Engineer: The target is a DUF952 domain-containing protein from Lysobacter: MSTPTTQADVTRPDTVYHFADPADWAHAQAAGAYAPDALHRDGFLHCATQAQLAGVVERHQRGRGARVLLTLDAAALGDALRYDWSERSGDHFPHVYGPIPLSAVGSAEPFLAPA

The starting binder is an antibody Fv: VH: EVQLVESGGGLVQPGGSLRLSCAASGFTFKLYAMNWVRQAPGKGLEWVGEIYTVVGISTTHYAESVKGRFTISRDDSKNSLYLQMNSLKTEDTAVYYCARFPAVVPYIFFNIDYSDPWGQGTTVTVSS VL: DIVMTQTPLSLSVTPGQPASISCKSSQSLVDSDGYTYLNWVLQKPGQSPQRLIYEASNRDSGVPDRFSGSGSGTDFTLKISRVEAEDVGVYYCMQLFSYATFGQGTKLEIK

Backbone model:
């Protein structure tokens, strides 16, 4: 079993961020919660802190065109929000284990990924 | 109408410094990555670098030929892009363009301008 | 850095005749979603560069249908079916797969 110490040692900002596919976000607004196929495939949704955003853009978003940047209220995500170690990045990243309710979304704004 | 207007070019000696500006209008400047491209006399186009911002954090990348000497910055409240050029060399002599390059914007649910505007350019001459 | 190689570097064409410009990249410009990050840019004499073709084959707004782009992966071609006087200038291929780089340019002149 993972130890609570890993979770307790991580800085936990009030806001975390998620890059959503525009079509998945449009569907979520109609459905009342954000639960793209990746949630079912991976068991969680990848998020980032503000400080991690530039790295996520360079590794995962570059060349993807228009995305929706979701601002998420960590308190509203509650126990579903966990910080997991990434061996490849050498850092703890916020993951959401479950659908994101629309009430946890503070904003949804376009982001134009660089080439 | 989307416009980009460069300024700040001039004559400078080797080892000197110069700051270029690019005034943008007609689009939501903060959403776009911005680029500098230069063209030496009689030569082709050379990418200089880029800047983009995500949630208040700006990220820059530079061509190897200018790393450590040039700095790109932006002021989104003024719709302005800047290029600070230090330790200038004669091979930095060129017309400098600011440009907006959308990579791929396939989705139409955003009202996003897909044009690829370039400014008119500003001339930098580095010579004794 | 992705190197873009254009051939020829110069073309002299009789009006009404076709022209063809080749561009090769040092690595594939196609991503996992199938998008091709290759543009063609024209710089007419005394003017700033302007986009002509995006995503290898799509003409920009206002570009005559005598211009066509083709190719995939690493090999790309721009064709002008019938060259007109206003087509003079320097043509650049430009990759946007990883930052931006340009080919050397192909100068088109009228004989």
């Amino acid at each position: 079993m993972s130890t609570p110490t890993t979770q307790a040692d991580v800085t936990r900002p009030d806001t975390v961020y998620h890059f959503a596919d525009p079509a998945d976000w449009a569907h979520a607004q109609a459905a009342g919660a954000y639960a793209p196929d990746a949630l079912h495939r991976d068991g969680f949704l990848h998020c980032a802190t503000q400080a991690q955003l530039a790295g996520v853009v360079e590794r995962h978003q570059r060349g993807r065109g228009a995305r929706v940047l979701l601002t998420l209220d960590a308190a509203a995500l509650g126990d579903a929000l966990r910080y997991d170690w990434s061996e490849r990045s050498g850092d703890h990243f916020p993951h959401v284990y479950g659908p994101i309710p629309l009430s946890a979304v503070g904003s949804a704004e376009p982001f134009l990924a660089p080439a | 109408e989307v416009q980009l207007v460069e300024s700040g070019g001039g004559l400078v000696q080797p080892g000197g410094s110069l700051r270029l500006s690019c005034a943008a209008s007609g689009f939501t400047f903060k959403l776009y990555a911005m680029n500098w491209v230069r063209q030496a006399p009689g030569k082709g186009l050379e990418w200089v670098g880029e800047i983009y911002t995500v949630v208040g954090i700006s990220t820059t990348h530079y061509a190897e030929s200018v790393k450590g000497r040039f700095t790109i910055s932006r002021d989104d409240s003024k719709n302005s892009l800047y290029l600070q050029m230090n330790s200038l060399k004669t091979e930095d002599t060129a017309v400098y363009y600011c440009a907006r390059f959308p990579a791929v914007v396939p989705y139409i649910f955003f009202n996003i301008d897909y044009s690829d505007p370039w400014g008119q350019g500003t001339t930098v001459t580095v010579s004794s | 850095d992705i190197v873009m190689t254009q051939t020829p570097l110069s073309l002299s064409v009789t009006p009404g005749q076709p022209a063809s410009i080749s561009c090769k990249s040092s690595q594939s410009l196609v991503d996992s979603d199938g998008y091709t990050y290759l543009n063609w840019v024209l710089q007419k004499p005394g003017q700033s560069p302007q986009r002509l073709i995006y995503e290898a084959s799509n003409r920009d707004s206002g570009v005559p249908d005598r211009f066509s782009g083709s190719g995939s992966g690493t090999d790309f071609t721009l064709k002008i079916s019938r060259v007109e006087a206003e087509d003079v200038g320097v043509y650049y291929c430009m990759q946007l797969f990883s930052y931006a780089t340009f080919g050397q340019g192909t100068k088109l002149e009228i004989k």

Where do they meet?

Analyst: Every structure and binding effect here is inferred by computation rather than measured. Numbering runs sequentially along each chain, with HC and LC marking the antibody's heavy and light chains.

HC CDR2 lies against target Gln50, Leu53, Val57 and Glu58, all helical, while HC CDR3 reaches target Pro22, Ala66, Val68 and the C-terminal stretch. The LC meets target Arg62, Gly63 and Ala115.

Engineer: What does HC Phe110Leu do?

Analyst: This CDR3 phenylalanine rests against target Pro22, Ala66, Val68 and Pro110. The predicted effect is neutral, so the parent sequence stays. Leucine keeps only Pro22, while HC Phe109 picks up target Ala23, possibly compensating.

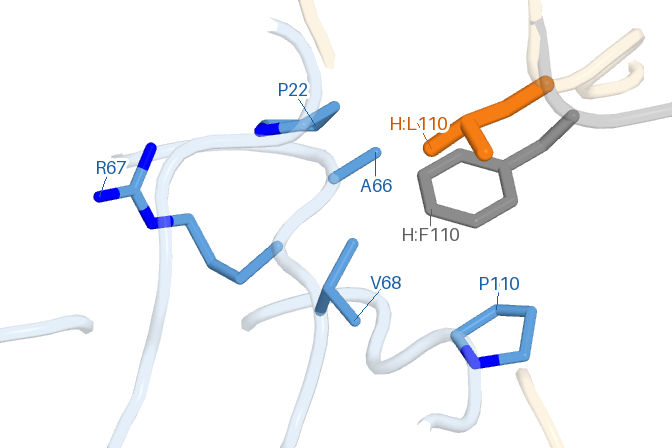
HC Phe110Leu, with the old side chain gray, the new one orange, and target residues including Pro22, Ala66, Val68 and Pro110 blue. These views use one predicted model apiece and draw its polar contacts as dashes; the discussion ignores those that don't recur across predictions.

Engineer: And HC Tyr52His, in CDR2?

Analyst: The tyrosine packs against target Val57 and Pro114 and hydrogen-bonds to Glu58. The candidate is far inferior by the score and is dropped. It cannot be placed reliably on the target, but histidine is plausibly too short to supply both the packing and the bond.

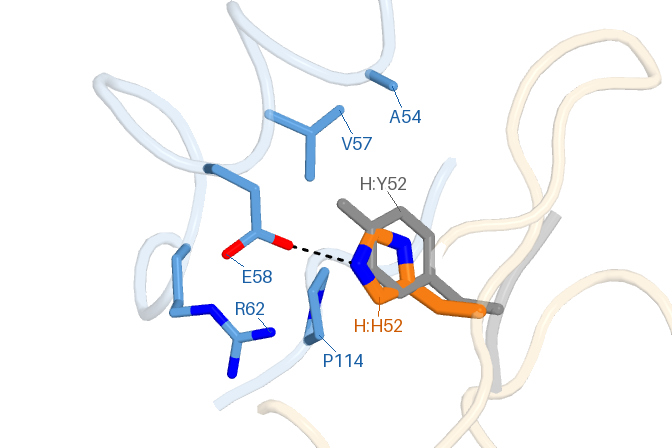
HC Tyr52His with target Val57, Glu58 and Pro114.

Engineer: What about HC Val104Arg?

Analyst: This CDR3 valine only grazes target Gly65. Predicted affinity is essentially unchanged, and the parent sequence stands. Arginine lies along target Arg64 and Gly65, but the nearby positive charge of Arg64 and the loss of HC Tyr107's contact with target Pro22 may offset that.

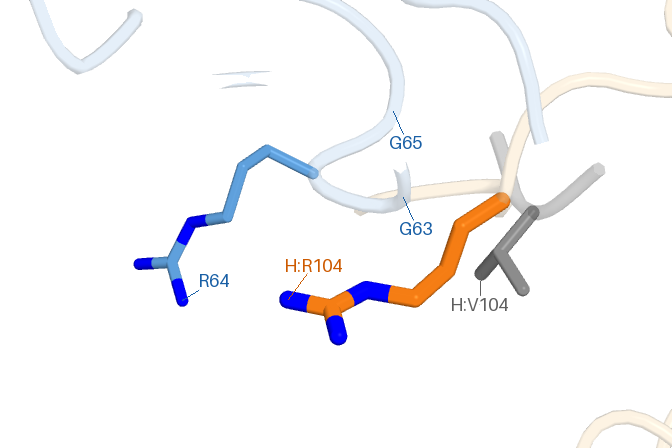
HC Val104Arg beside target Gly63, Arg64 and Gly65.

Engineer: How does HC Phe109Leu fare?

Analyst: The ring, also in CDR3, touches target Pro22 and Val68. The candidate is about level by the score and is not adopted. Leucine retains Pro22, suggesting that the Val68 contact is dispensable.

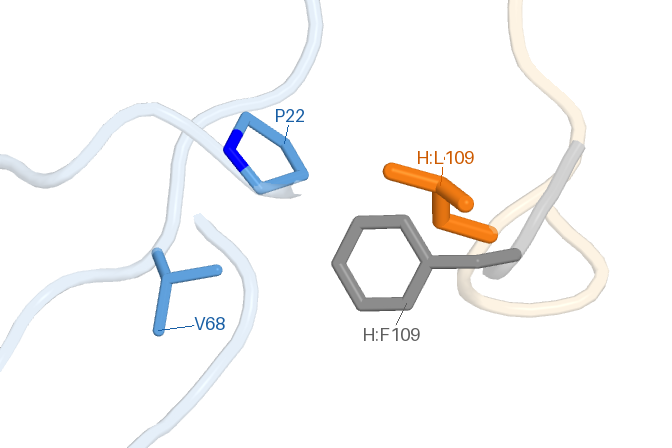
HC Phe109Leu with target Pro22 and Val68.

Engineer: What happens with HC Val54Met?

Analyst: This CDR2 valine sits against target Leu53 and Phe111. The substitution is expected to reduce affinity sharply, so valine stays. No dependable binding arrangement emerges; the longer methionine may not fit a hydrophobic spot that suits a compact, branched side chain.

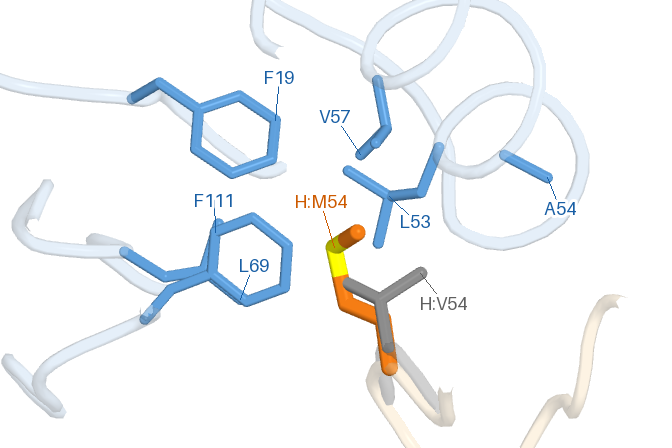
HC Val54Met among target Phe19, Leu53, Val57 and Phe111.

Engineer: And HC Glu50Val?

Analyst: The CDR2 glutamate forms a salt bridge with target Arg62, though it is also near the like-charged Glu58. The predicted effect is strongly negative, and the candidate is discarded. Its placement is uncertain, but losing the bridge probably costs more than easing the repulsion returns.

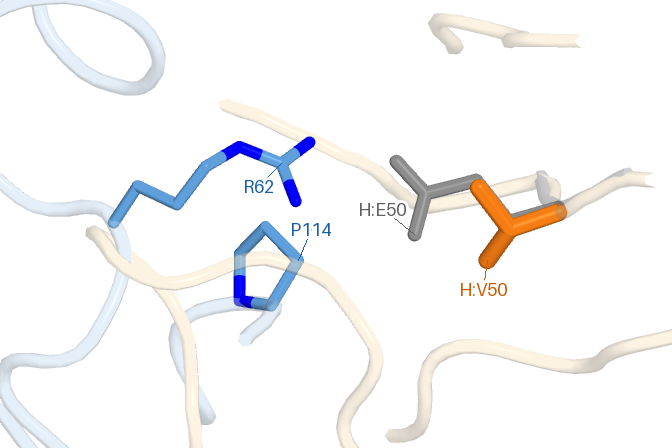
HC Glu50Val laid onto the parent sequence's pose, with target Arg62 and Pro114.

Engineer: What does HC Tyr52Leu give?

Analyst: It replaces the tyrosine that spans target Val57, Glu58 and Pro114. Expected affinity falls steeply, so tyrosine remains. The modelled complex is again unreliable. Since neither a small polar ring nor an aliphatic chain serves, the position seems to need tyrosine's reach, ring or hydroxyl, perhaps all together.

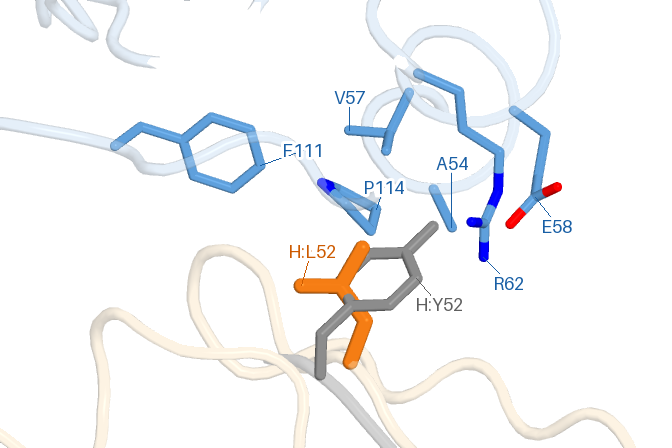
HC Tyr52Leu near target Val57, Glu58 and Pro114.

Engineer: How about HC Tyr107Pro?

Analyst: This CDR3 tyrosine leans on target Pro22. The candidate is superior by the score and becomes the parent sequence. Proline makes no persistent target contact, so contacts do not explain the gain. Its restricted backbone might favor a useful loop shape.

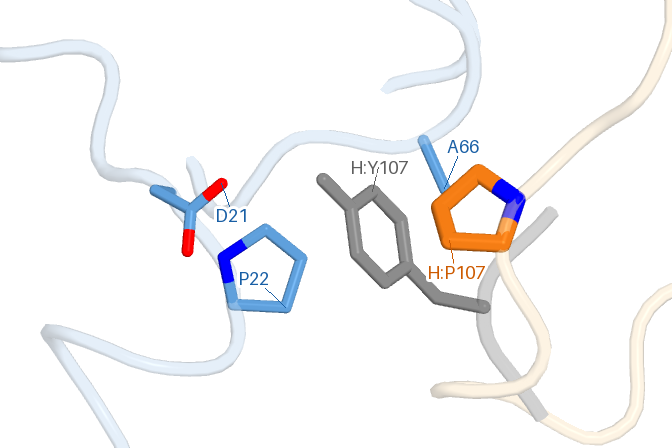
HC Tyr107Pro with target Asp21, Pro22 and Ala66.

Engineer: And LC Tyr99Ala?

Analyst: The tyrosine, in LC CDR3, lies against target Arg62. The predicted effect is negative, and the substitution is left out. Alanine merely brushes target Ala115 and is probably too small to support the arginine's side chain.

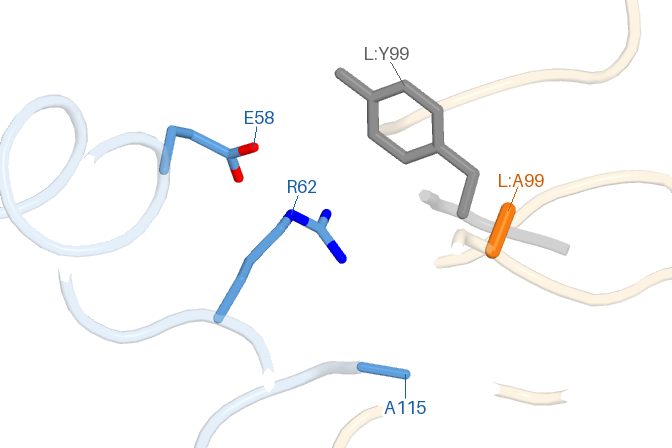
LC Tyr99Ala with target Glu58, Arg62 and Ala115.

Engineer: What does HC Val104Arg do alongside HC Pro107?

Analyst: Here the valine has no consistent contact with the target. The substitution is expected to enhance affinity and joins the parent sequence. Arginine again reaches target Arg64 and Gly65. Its packing may now pay off because there is no HC Tyr107 contact to lose, or because the loop sits differently.

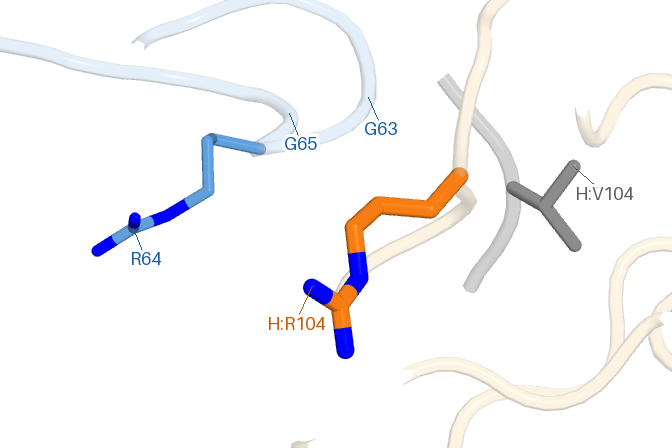
HC Val104Arg near target Gly63, Arg64 and Gly65.

Engineer: And HC Phe110Leu on this parent sequence?

Analyst: The phenylalanine now only skims target Ala66. The predicted effect is positive, so leucine is carried forward. It and HC Pro107 both settle against target Pro22, and HC Leu31 gains target Pro110, while HC His61 loses its packing on target Glu58. With the ring already contributing little, a smaller hydrophobe may let the loop close around Pro22.

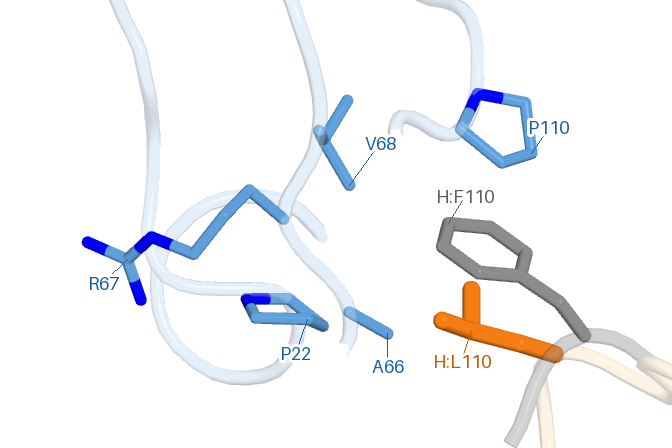
HC Phe110Leu with target Pro22, Ala66, Val68 and Pro110.

Engineer: What about HC Phe109Val?

Analyst: This ring rests on target Pro22. The candidate is inferior by the score and is set aside. Valine keeps no stable contact, so it seems to lack the reach that phenylalanine and, earlier, leucine provide.

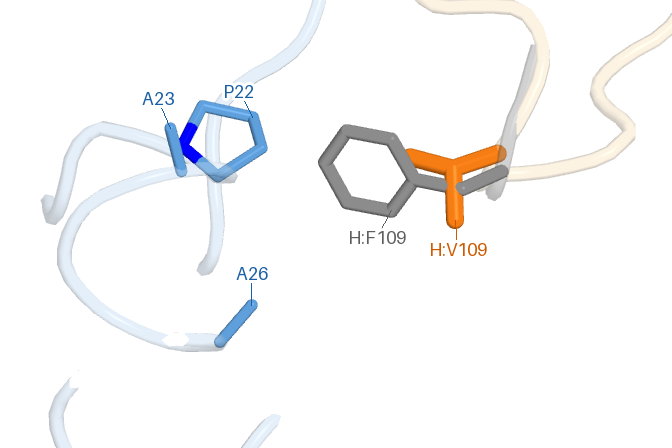
HC Phe109Val beside target Pro22, Ala23 and Ala26.

Engineer: How does HC Pro106Glu fare?

Analyst: This CDR3 proline makes glancing contact with target Ala66. The substitution is expected to reduce affinity, so proline stays. Glutamate hydrogen-bonds to the Ala66 backbone and HC His61 regains its packing on target Glu58, but HC Pro107 leaves target Pro22. A looser or shifted loop may outweigh the added bond.

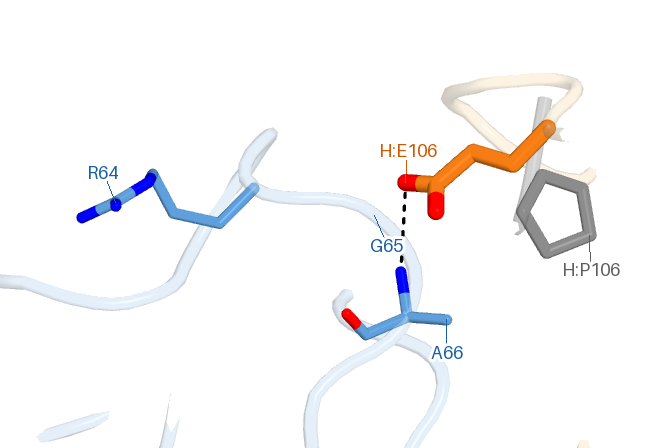
HC Pro106Glu with target Arg64, Gly65 and Ala66.

Engineer: And LC Tyr99Phe?

Analyst: The tyrosine packs against target Arg62, and its backbone hydrogen-bonds to that of target Ala115. The predicted effect is neutral, leaving the parent sequence unchanged. Phenylalanine keeps Arg62 without the backbone bond, and HC His61 gains packing on target Glu58. Set beside the alanine result, this suggests that the ring matters more than the hydroxyl.

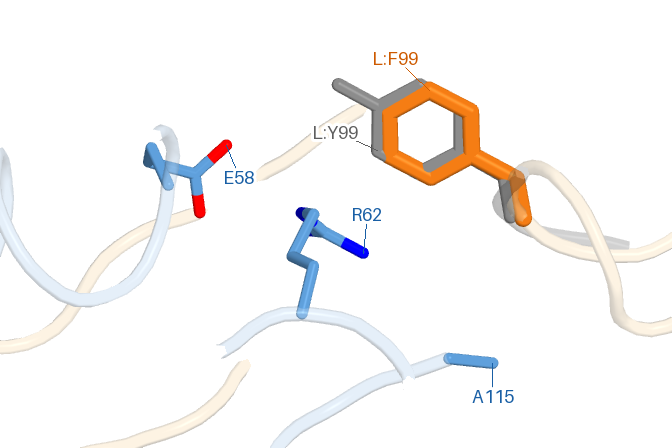
LC Tyr99Phe near target Glu58, Arg62 and Ala115.

Engineer: Which design is best overall?

Analyst: The one carrying HC Val104Arg, Tyr107Pro and Phe110Leu. It is far superior to the start by the score, with a confidently predicted interface: VH: EVQLVESGGGLVQPGGSLRLSCAASGFTFKLYAMNWVRQAPGKGLEWVGEIYTVVGISTTHYAESVKGRFTISRDDSKNSLYLQMNSLKTEDTAVYYCARFPARVPPIFLNIDYSDPWGQGTTVTVSS VL: DIVMTQTPLSLSVTPGQPASISCKSSQSLVDSDGYTYLNWVLQKPGQSPQRLIYEASNRDSGVPDRFSGSGSGTDFTLKISRVEAEDVGVYYCMQLFSYATFGQGTKLEIK

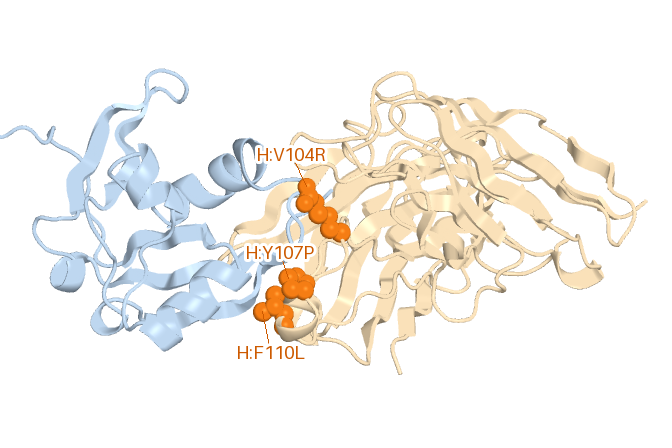
The whole final complex, with the target pale blue, the binder pale orange and the side chains that differ from the start as orange spheres.

Engineer: So what does this target want from a binder?

Analyst: The predictions favor preserving the HC CDR2 anchors: acidic Glu50 for target Arg62, Tyr52 for target Val57, Glu58 and Pro114, and compact Val54 for target Leu53 and Phe111. They also favor an aromatic ring at LC position 99, against target Arg62.

The predicted gains lie in HC CDR3: proline at 107, a long enough hydrophobe at 109 and leucine at 110 gather around target Pro22, while arginine at 104 reaches target Arg64 and Gly65. The arginine and leucine help only after the loop has otherwise changed, so neutral substitutions can merit another look.

The predictions disfavor replacing those anchors, shortening HC 109 or LC 99 until they lose their partners, and trading HC Pro106 for glutamate, even with a hydrogen bond in return.